# Fitting an antibody to an EIIB component

A methionine flanked by two glycines sits at the heart of this site on the ascorbate-specific PTS system EIIB component, from the Terrabacteria group. The binder is an antibody Fv. Every structure and binding effect here is inferred by computation, not observed.

Target: MKQIKPKLKVLTVCGVGMGSSLILKMTVEDALREAKIDAIVEHSDLSSVKSMSPDIIVAQSMHATEVVGYAPVVISITNFLDKEFVKQEALRLLKEQGWISD

Starting design: VH: EVQLQESGAELMKPGASVKISCKATGYTSDELSMEWIKQRPGHSLEWIGEIIDFLGLAYYNEKVKGKVTFTADASSNTAYMQLSSLTSEDSAVYYCARWDDFNDYWGQGTTLTVSS VL: DIELTQSPATLSVTPGDSVSLSCRASQSISKNLHWYQQKSHESPRLLIKYASIRASGIPSRFSGSGSGTDFTLSINSVETEDFGVYFCQQVHQLPLTFGGGTKLDIK

This is the structural model for those sequences.
Amino acid sequence: MKQIKPKLKVLTVCGVGMGSSLILKMTVEDALREAKIDAIVEHSDLSSVKSMSPDIIVAQSMHATEVVGYAPVVISITNFLDKEFVKQEALRLLKEQGWISD
Amino acid sequence: EVQLQESGAELMKPGASVKISCKATGYTSDELSMEWIKQRPGHSLEWIGEIIDFLGLAYYNEKVKGKVTFTADASSNTAYMQLSSLTSEDSAVYYCARWDDFNDYWGQGTTLTVSS
Amino acid sequence: DIELTQSPATLSVTPGDSVSLSCRASQSISKNLHWYQQKSHESPRLLIKYASIRASGIPSRFSGSGSGTDFTLSINSVETEDFGVYFCQQVHQLPLTFGGGTKLDIK
Repeated sequence: MKQIKPKLKVLTVCGVGMGSSLILKMTVEDALREAKIDAIVEHSDLSSVKSMSPDIIVAQSMHATEVVGYAPVVISITNFLDKEFVKQEALRLLKEQGWISD
Repeated sequence: EVQLQESGAELMKPGASVKISCKATGYTSDELSMEWIKQRPGHSLEWIGEIIDFLGLAYYNEKVKGKVTFTADASSNTAYMQLSSLTSEDSAVYYCARWDDFNDYWGQGTTLTVSS
Repeated sequence: DIELTQSPATLSVTPGDSVSLSCRASQSISKNLHWYQQKSHESPRLLIKYASIRASGIPSRFSGSGSGTDFTLSINSVETEDFGVYFCQQVHQLPLTFGGGTKLDIK
């Protein structure tokens, strides 16, 4: 795997609590690390993400359509513990975006 | 309008157990999550933990492990915190709290007094 | 656990004064710091999230700055409704922790 756009800015968006926000951030960090994707992951909320211009948003599924347009890549997630889902979606969507290659 | 309603003040003896409730109303979401915060008189706020019912998780501050148990009843949109083996150190105001994308919501606080 | 040290413990001011409240973290927390206000006999209220973003409905006289370990809450031209206690909270890692608070008193 070759990464074409380095140092990807990733925001996780959870609208239900701070502990759950940190859990989602950790899941995404672990998934991207396992995929060997160079990224900086921070958590955010829907109102804060609008000013931050991230490359990727990983959002709670209820918020996924609301964040379209605030990042080129959006991953919708329901199970915040599903690291493998995040990894597979990141690899798929980042390839589609031309930011990684086989 | 979103509101968090806590159960009323409690006067308890050392060694007893108490269960504090926090009912959320005005939410349209069924994803129940609730944080709990302790405030002793003249002290700062202390994060106790969070129940994340829609993930089947409860996360506790290590300092309260073995003392506190979180439960929830999603059908009534109510979260519970049980404190066991009460001591005078447990005398405090206890808040339930929840944040959404735009606002924070807090219960009115439950005063717990533990006296011999 | 990440420790937050707030200073000063008490700040006495006259309405119209401008003030700055300090919060220092024991390790870098990036911008993962929230500020709360608690008035007497009330629950806390979120003022600033992520170091510098005002929460919904918070007047523009409140502002936050800082990153890493040193953070500041500024209140430009204090109003009588602003007296109370201010807490910082780190949201960088579990367990979440609060500072000891700064009491803003009328002079």

Numbering runs sequentially along each chain. Binder residues are labelled heavy or light; all others are the target's. Each candidate is compared with its parent, the best design so far.

## Glutamine in place of heavy Asp100

This CDR-H3 aspartate only grazes Gly15. What does the substitution do to binding?

Result: predicted binding is essentially unchanged, and the parent stays.

Glutamine is equally peripheral. Neighbouring heavy Asp101 trades hydrogen bonds with Leu46 and Ser47 for one with Gly15, perhaps an even exchange.

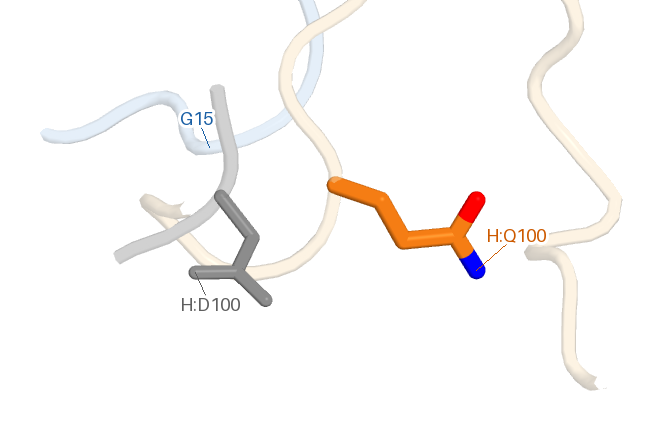
Glutamine in place of heavy Asp100 near Gly15, with the old side chain gray, the new orange and target residues blue. These views use one predicted model apiece and draw its polar contacts as dashes; the text follows the consensus of the predictions, so the two can differ.

## Arginine in place of light Lys49

This framework lysine forms a salt bridge with Asp45 and a hydrogen bond with Ser47. Is arginine expected to raise affinity?

Result: no, a decrease is expected.

Arginine keeps both interactions, but heavy Asp101 loses its backbone bond to Ser47. The bulkier cation may fit less comfortably.

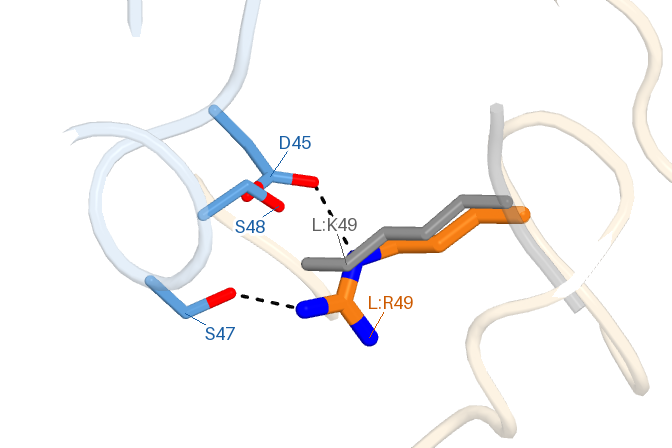
Arginine in place of light Lys49, with Asp45, Ser47 and Ser48.

## Proline in place of light Ser30

The serine, in CDR-L1, brushes Glu42. Does proline improve, impair or maintain binding?

Result: it likely maintains predicted binding, and is not kept.

Proline stays just as marginal, and this loop apparently tolerates its rigid ring.

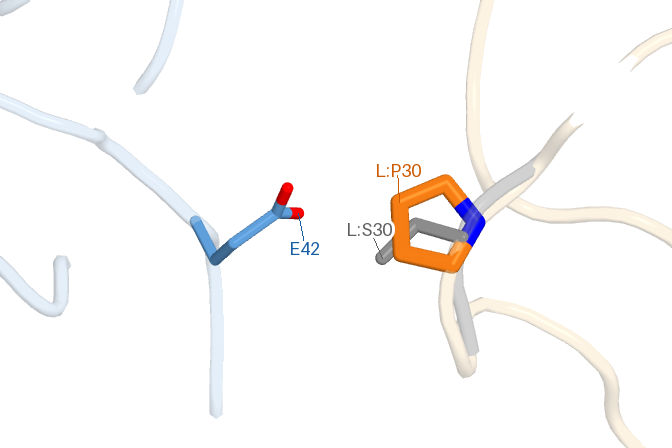
Proline in place of light Ser30, near Glu42.

## Tyrosine in place of heavy Glu31, leucine in place of light Lys49, phenylalanine in place of light Tyr50

The glutamate hydrogen-bonds to Gln60, and the lysine to Ser47 while pairing with Asp45. Light Tyr50 bonds to His43 and lies against Ser44 and Ser48. How does binding respond?

Result: modelled binding becomes weaker.

Heavy Tyr31 reaches Met62, and both light replacements touch Asp45, but the three positions lose their polar bonds. Leaving Asp45 among nonpolar groups without its charge partner is plausibly costly.

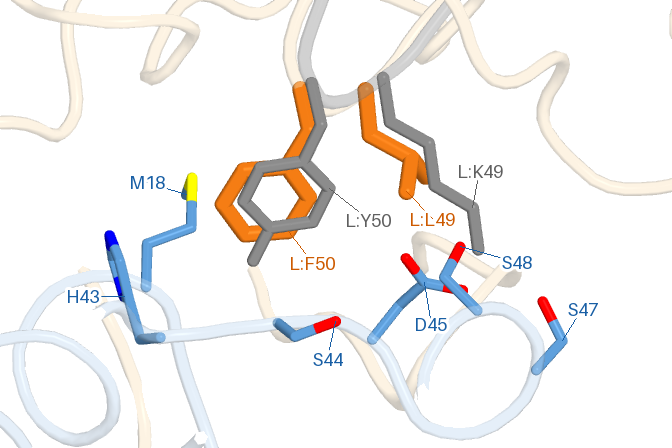
Phenylalanine in place of light Tyr50 and leucine in place of light Lys49, with His43, Ser44 and Asp45.

## Phenylalanine in place of heavy Leu57, proline in place of heavy Phe102, aspartate in place of light Val91

Heavy Leu57 touches Leu81, and heavy Phe102 touches Leu46 and Ser47. The valine contacts Met18 and bonds to His43 through its backbone. Should affinity rise?

Result: no, little change is expected, so the parent remains.

Heavy Phe57 adds Ile23, the proline loses steady contact, and the aspartate releases Met18 while keeping the backbone bond. Gains and losses may cancel.

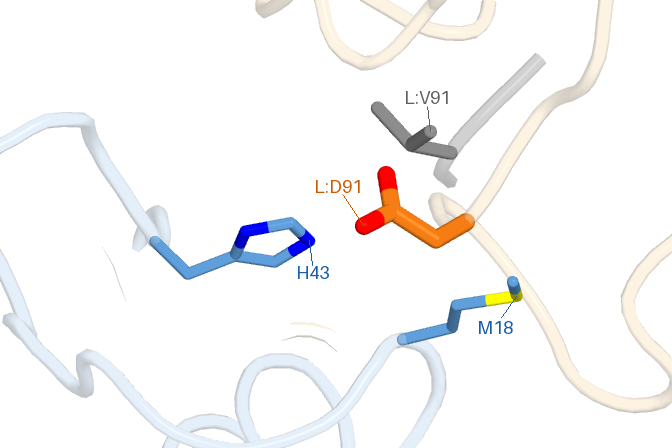
Aspartate in place of light Val91, with Met18 and His43.

## Phenylalanine in place of light Leu94

This CDR-L3 leucine rests on Leu22, in a target helix. Does phenylalanine help, hurt or make no difference?

Result: it likely improves predicted binding, and this candidate becomes the parent.

The ring spans Gly19, Leu22 and Ile23. Glycine has no side chain, leaving room for a flat ring to settle against the helix and bury its nonpolar neighbours, which probably explains the gain. Light Ser30 also gains a hydrogen bond to Glu42.

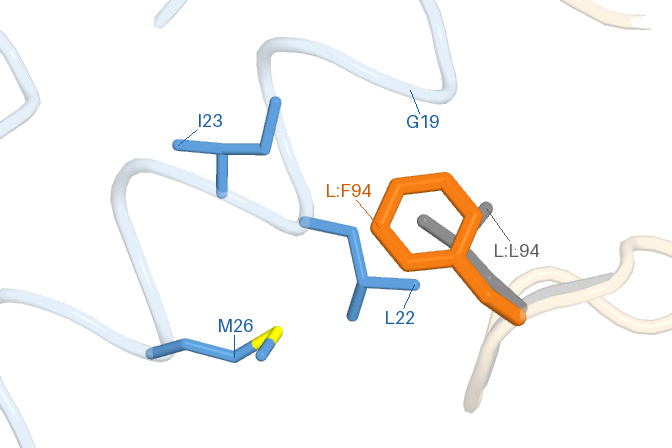
Phenylalanine in place of light Leu94, with Gly19, Leu22 and Ile23.

## Aspartate in place of light Ser30, phenylalanine in place of light Tyr50, leucine in place of light Phe94

The serine bonds to Glu42, the tyrosine bonds to His43, and the phenylalanine covers the helix. What happens to binding?

Result: predicted binding becomes weaker.

Aspartate puts like charge beside Glu42, light Phe50 lacks the hydroxyl for His43, and leucine retreats to Leu22. The reversion undoes an established gain, though the other substitutions may contribute.

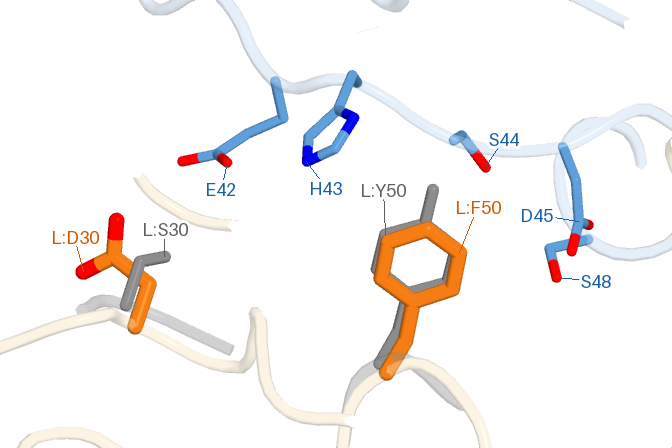
Phenylalanine in place of light Tyr50 and aspartate in place of light Ser30, with Glu42, His43 and Ser44.

## Arginine in place of heavy Glu50, aspartate in place of heavy Tyr59, tyrosine in place of light Phe94

The glutamate accepts a hydrogen bond from the Gly19 backbone, while both aromatics touch Ile23. Is higher affinity expected?

Result: no, a large decrease is expected.

Light Tyr94 bonds to Gly19 and reaches Met26, but arginine loses the glutamate's bond and aspartate hardly meets Ile23. Backbone NH groups at the start of a helix suit negative charge, so the charge reversal is a suspect, though untested alone.

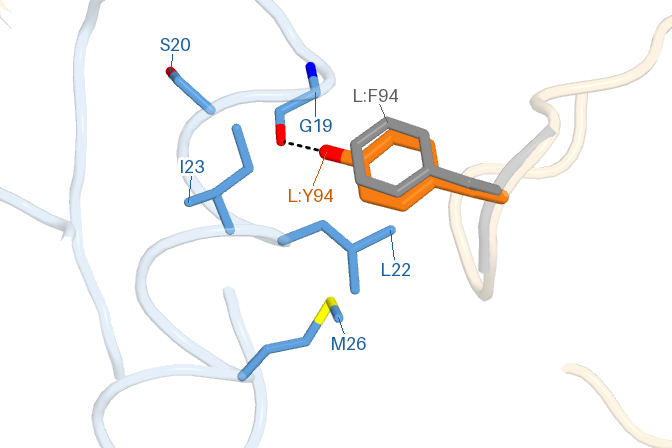
Tyrosine in place of light Phe94, with Gly19, Leu22, Ile23 and Met26.

## Leucine in place of heavy Glu31

This CDR-H1 glutamate hydrogen-bonds to Gln60. Does leucine improve, impair or maintain binding?

Result: it likely maintains modelled binding; the parent stands.

Leucine nestles among Val16, Gln60 and Met62, and this packing seems to offset the lost bond.

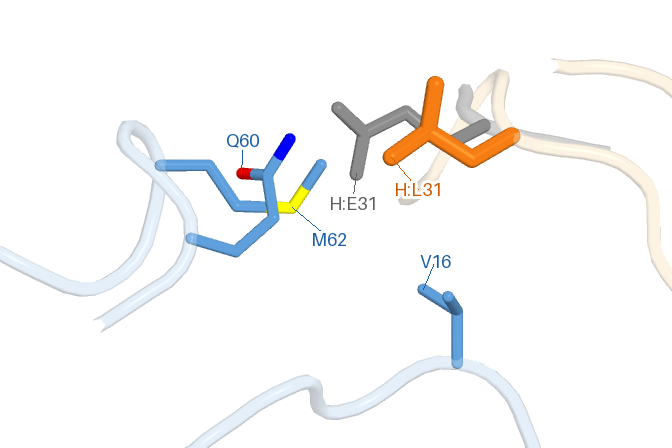
Leucine in place of heavy Glu31, with Val16, Gln60 and Met62.

## Arginine in place of light Lys49, alongside light Phe94

The lysine still engages Asp45 and Ser47. What effect does arginine have in this parent?

Result: computed binding becomes weaker.

Arginine retains both partners and adds a hydrogen bond to Ser48. The contacts do not explain the decline, but lysine is preferred in both backgrounds.

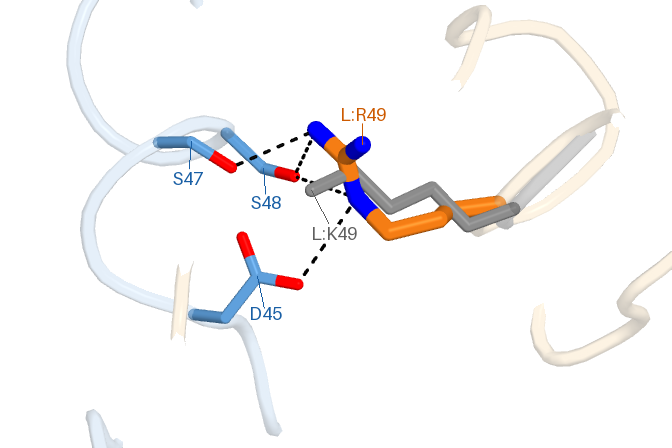
Arginine in place of light Lys49, with Asp45, Ser47 and Ser48.

## Tyrosine in place of heavy Phe102, histidine in place of light Asn32, glycine in place of light Val91

The phenylalanine touches Ser47, the asparagine bonds to Glu42, and the valine contacts Met18 and His43. Should affinity increase?

Result: no, it is expected to fall.

Histidine keeps Glu42 and adds His43, but tyrosine only skims Leu46, and glycine retains just the backbone bond. Heavy Asp101 also loses bonds to Leu46 and Ser47. Looser packing may outweigh the histidine's additions.

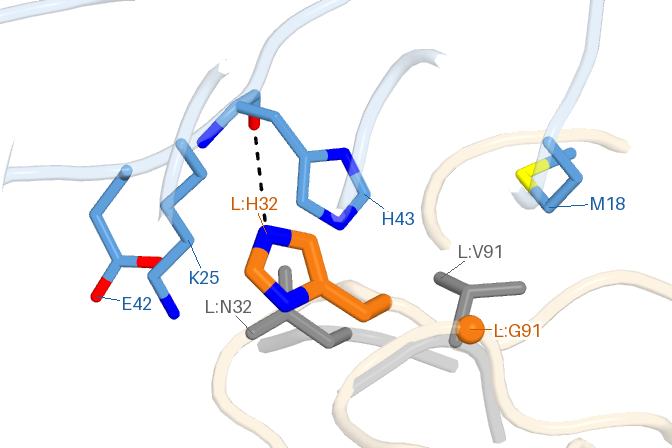
Histidine in place of light Asn32 and glycine in place of light Val91, with Met18, Glu42 and His43.

## Tyrosine in place of heavy Leu55

This CDR-H2 leucine leans on Phe80. Does tyrosine help, hurt or leave binding alone?

Result: it likely impairs predicted binding.

Tyrosine bonds to the backbone of Thr78 and Phe80 and touches Asn79 and Leu81. However, heavy Glu31 loses Gln60 and heavy Asp101 loses packing with His63, suggesting that the larger ring shifts the fit.

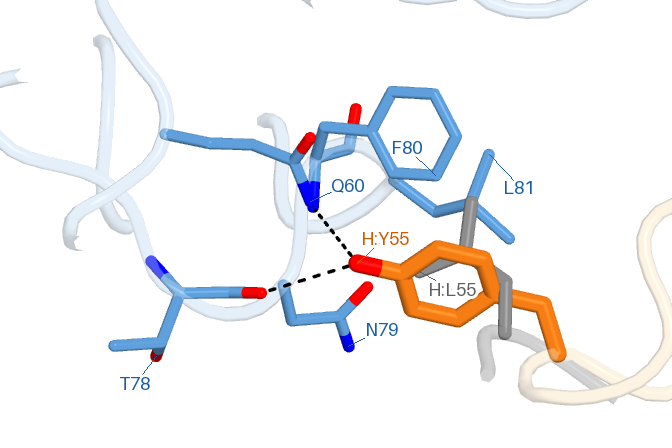
Tyrosine in place of heavy Leu55, with Thr78, Asn79, Phe80 and Leu81.

## Leucine in place of heavy Glu31, glutamine in place of heavy Asp104, serine in place of light Gln93

The glutamate bonds to Gln60, the aspartate has no lasting target contact, and light Gln93 grazes Leu22. How does binding change?

Result: predicted binding becomes stronger, and all three substitutions enter the parent.

None of the new residues makes substantial contact. Instead, CDR-H3 resettles: heavy Trp99 reaches Val16, heavy Phe102 reaches Val13, and heavy Asp101 trades Leu46 for a backbone bond with Gly15. The leucine alone was neutral, so the gain probably needs at least one of its companions, acting indirectly.

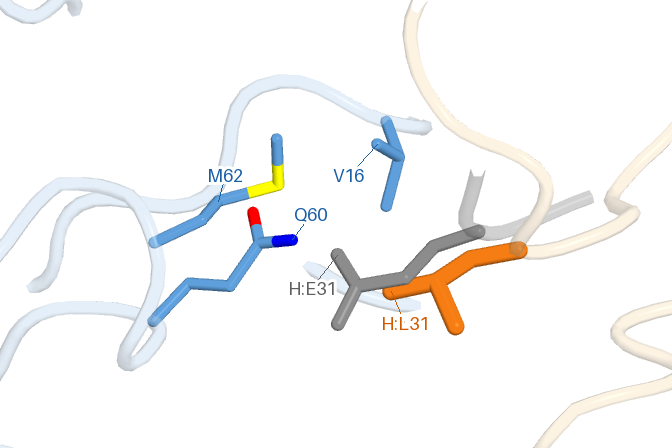
Leucine in place of heavy Glu31, with Val16, Gln60 and Met62.

## Valine in place of heavy Ile52, leucine in place of light Tyr50, methionine in place of light Phe94

The isoleucine touches Gly19 and Ser20, and the phenylalanine Gly19 and Leu22. The tyrosine spans Met18, His43, Ser44 and Asp45. Is an affinity gain expected?

Result: no, a steep drop is expected.

Valine and methionine keep their predecessors' partners, while leucine loses Met18 and His43, hydrogen bond included. That makes the missing tyrosine the likeliest cause, although it is not isolated.

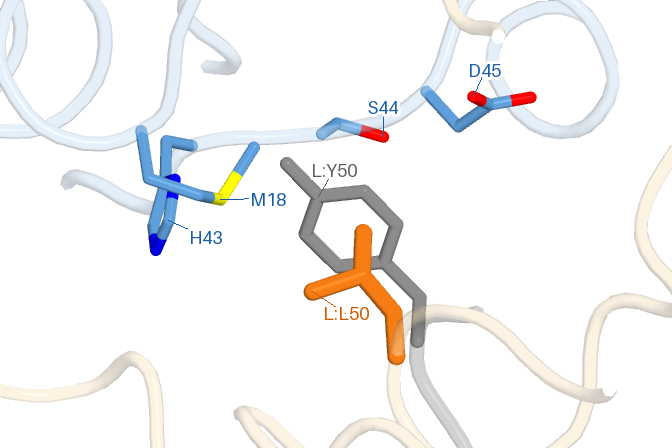
Leucine in place of light Tyr50, with Met18, His43, Ser44 and Asp45.

## Serine in place of heavy Leu55, phenylalanine in place of heavy Leu57, arginine in place of light Asn32

The leucines cover Ile23, Phe80 and Leu81, and the asparagine bonds to Glu42. Does this combination improve, impair or maintain binding?

Result: it likely impairs modelled binding severely.

Arginine forms a salt bridge with Glu42, but serine loses contact, phenylalanine swaps Leu81 for Ile23, and heavy Phe54 leaves Val16 and Ser20. The new charge pair apparently cannot repay the disrupted CDR-H2 packing.

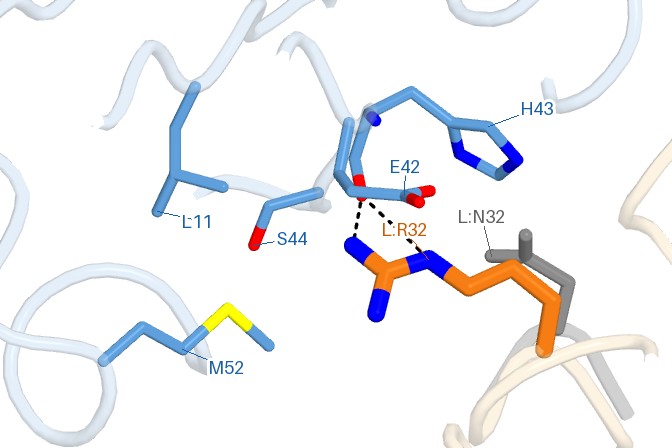
Arginine in place of light Asn32, with Glu42 and His43.

## Tyrosine in place of heavy Leu57, methionine in place of heavy Trp99, lysine in place of light Tyr50

The leucine touches Leu81, the tryptophan lies along Val16, Gly17 and Met18, and light Tyr50 bridges Met18 and the His43–Asp45 stretch. What follows for binding?

Result: predicted binding becomes much weaker.

Heavy Tyr57 moves to Ile23, methionine holds only Met18, and lysine only His43, despite hydrogen-bonding to it. Losing two broad rings around Met18 probably matters most.

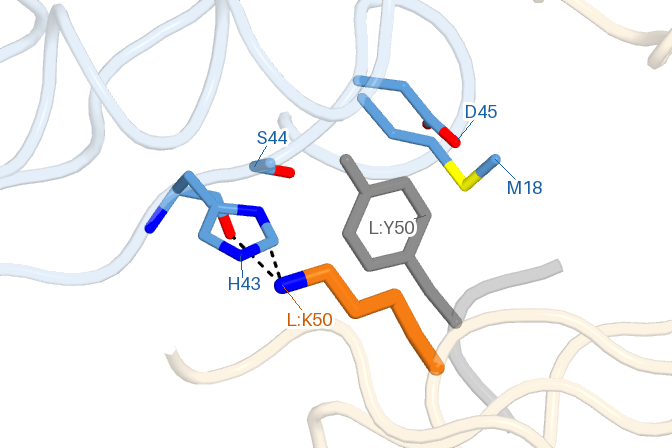
Lysine in place of light Tyr50, with Met18, His43, Ser44 and Asp45.

## What this target wants

The best design carries light Phe94, light Ser93, heavy Leu31 and heavy Gln104. Its modelled interface is confident, and its predicted binding is far better than the starting design's.

Final design: VH: EVQLQESGAELMKPGASVKISCKATGYTSDLLSMEWIKQRPGHSLEWIGEIIDFLGLAYYNEKVKGKVTFTADASSNTAYMQLSSLTSEDSAVYYCARWDDFNQYWGQGTTLTVSS VL: DIELTQSPATLSVTPGDSVSLSCRASQSISKNLHWYQQKSHESPRLLIKYASIRASGIPSRFSGSGSGTDFTLSINSVETEDFGVYFCQQVHSFPLTFGGGTKLDIK

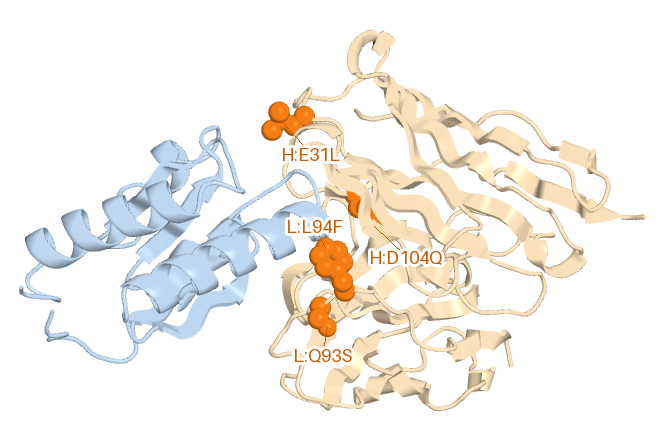
The final complex, with the target pale blue, the binder pale orange and side chains that differ from the start as orange spheres.

The predictions favor aromatic cover around Met18. Light Phe94, against Gly19 and Leu22, is the only gain traced to a single substitution. Heavy Trp99 lines Val16 through Met18, and light Tyr50 joins packing with a hydrogen bond to His43. Heavy Phe102 contacts Val13 through Gly15, although an earlier parent tolerated its loss in combination.

They also favor lysine at light 49 for Asp45, glutamate at heavy 50 for the Gly19 backbone, and leucines at heavy 55 and 57 for Ile23, Phe80 and Leu81. Heavy 31 and 100 are more forgiving.

The models argue against arginine at light 49 and tyrosine at heavy 55, despite their extra hydrogen bonds. With less certainty, since these changes came in groups, they discourage replacing light Tyr50, shrinking heavy Trp99 or Leu55, reversing the charge at heavy 50, and placing an acid beside Glu42.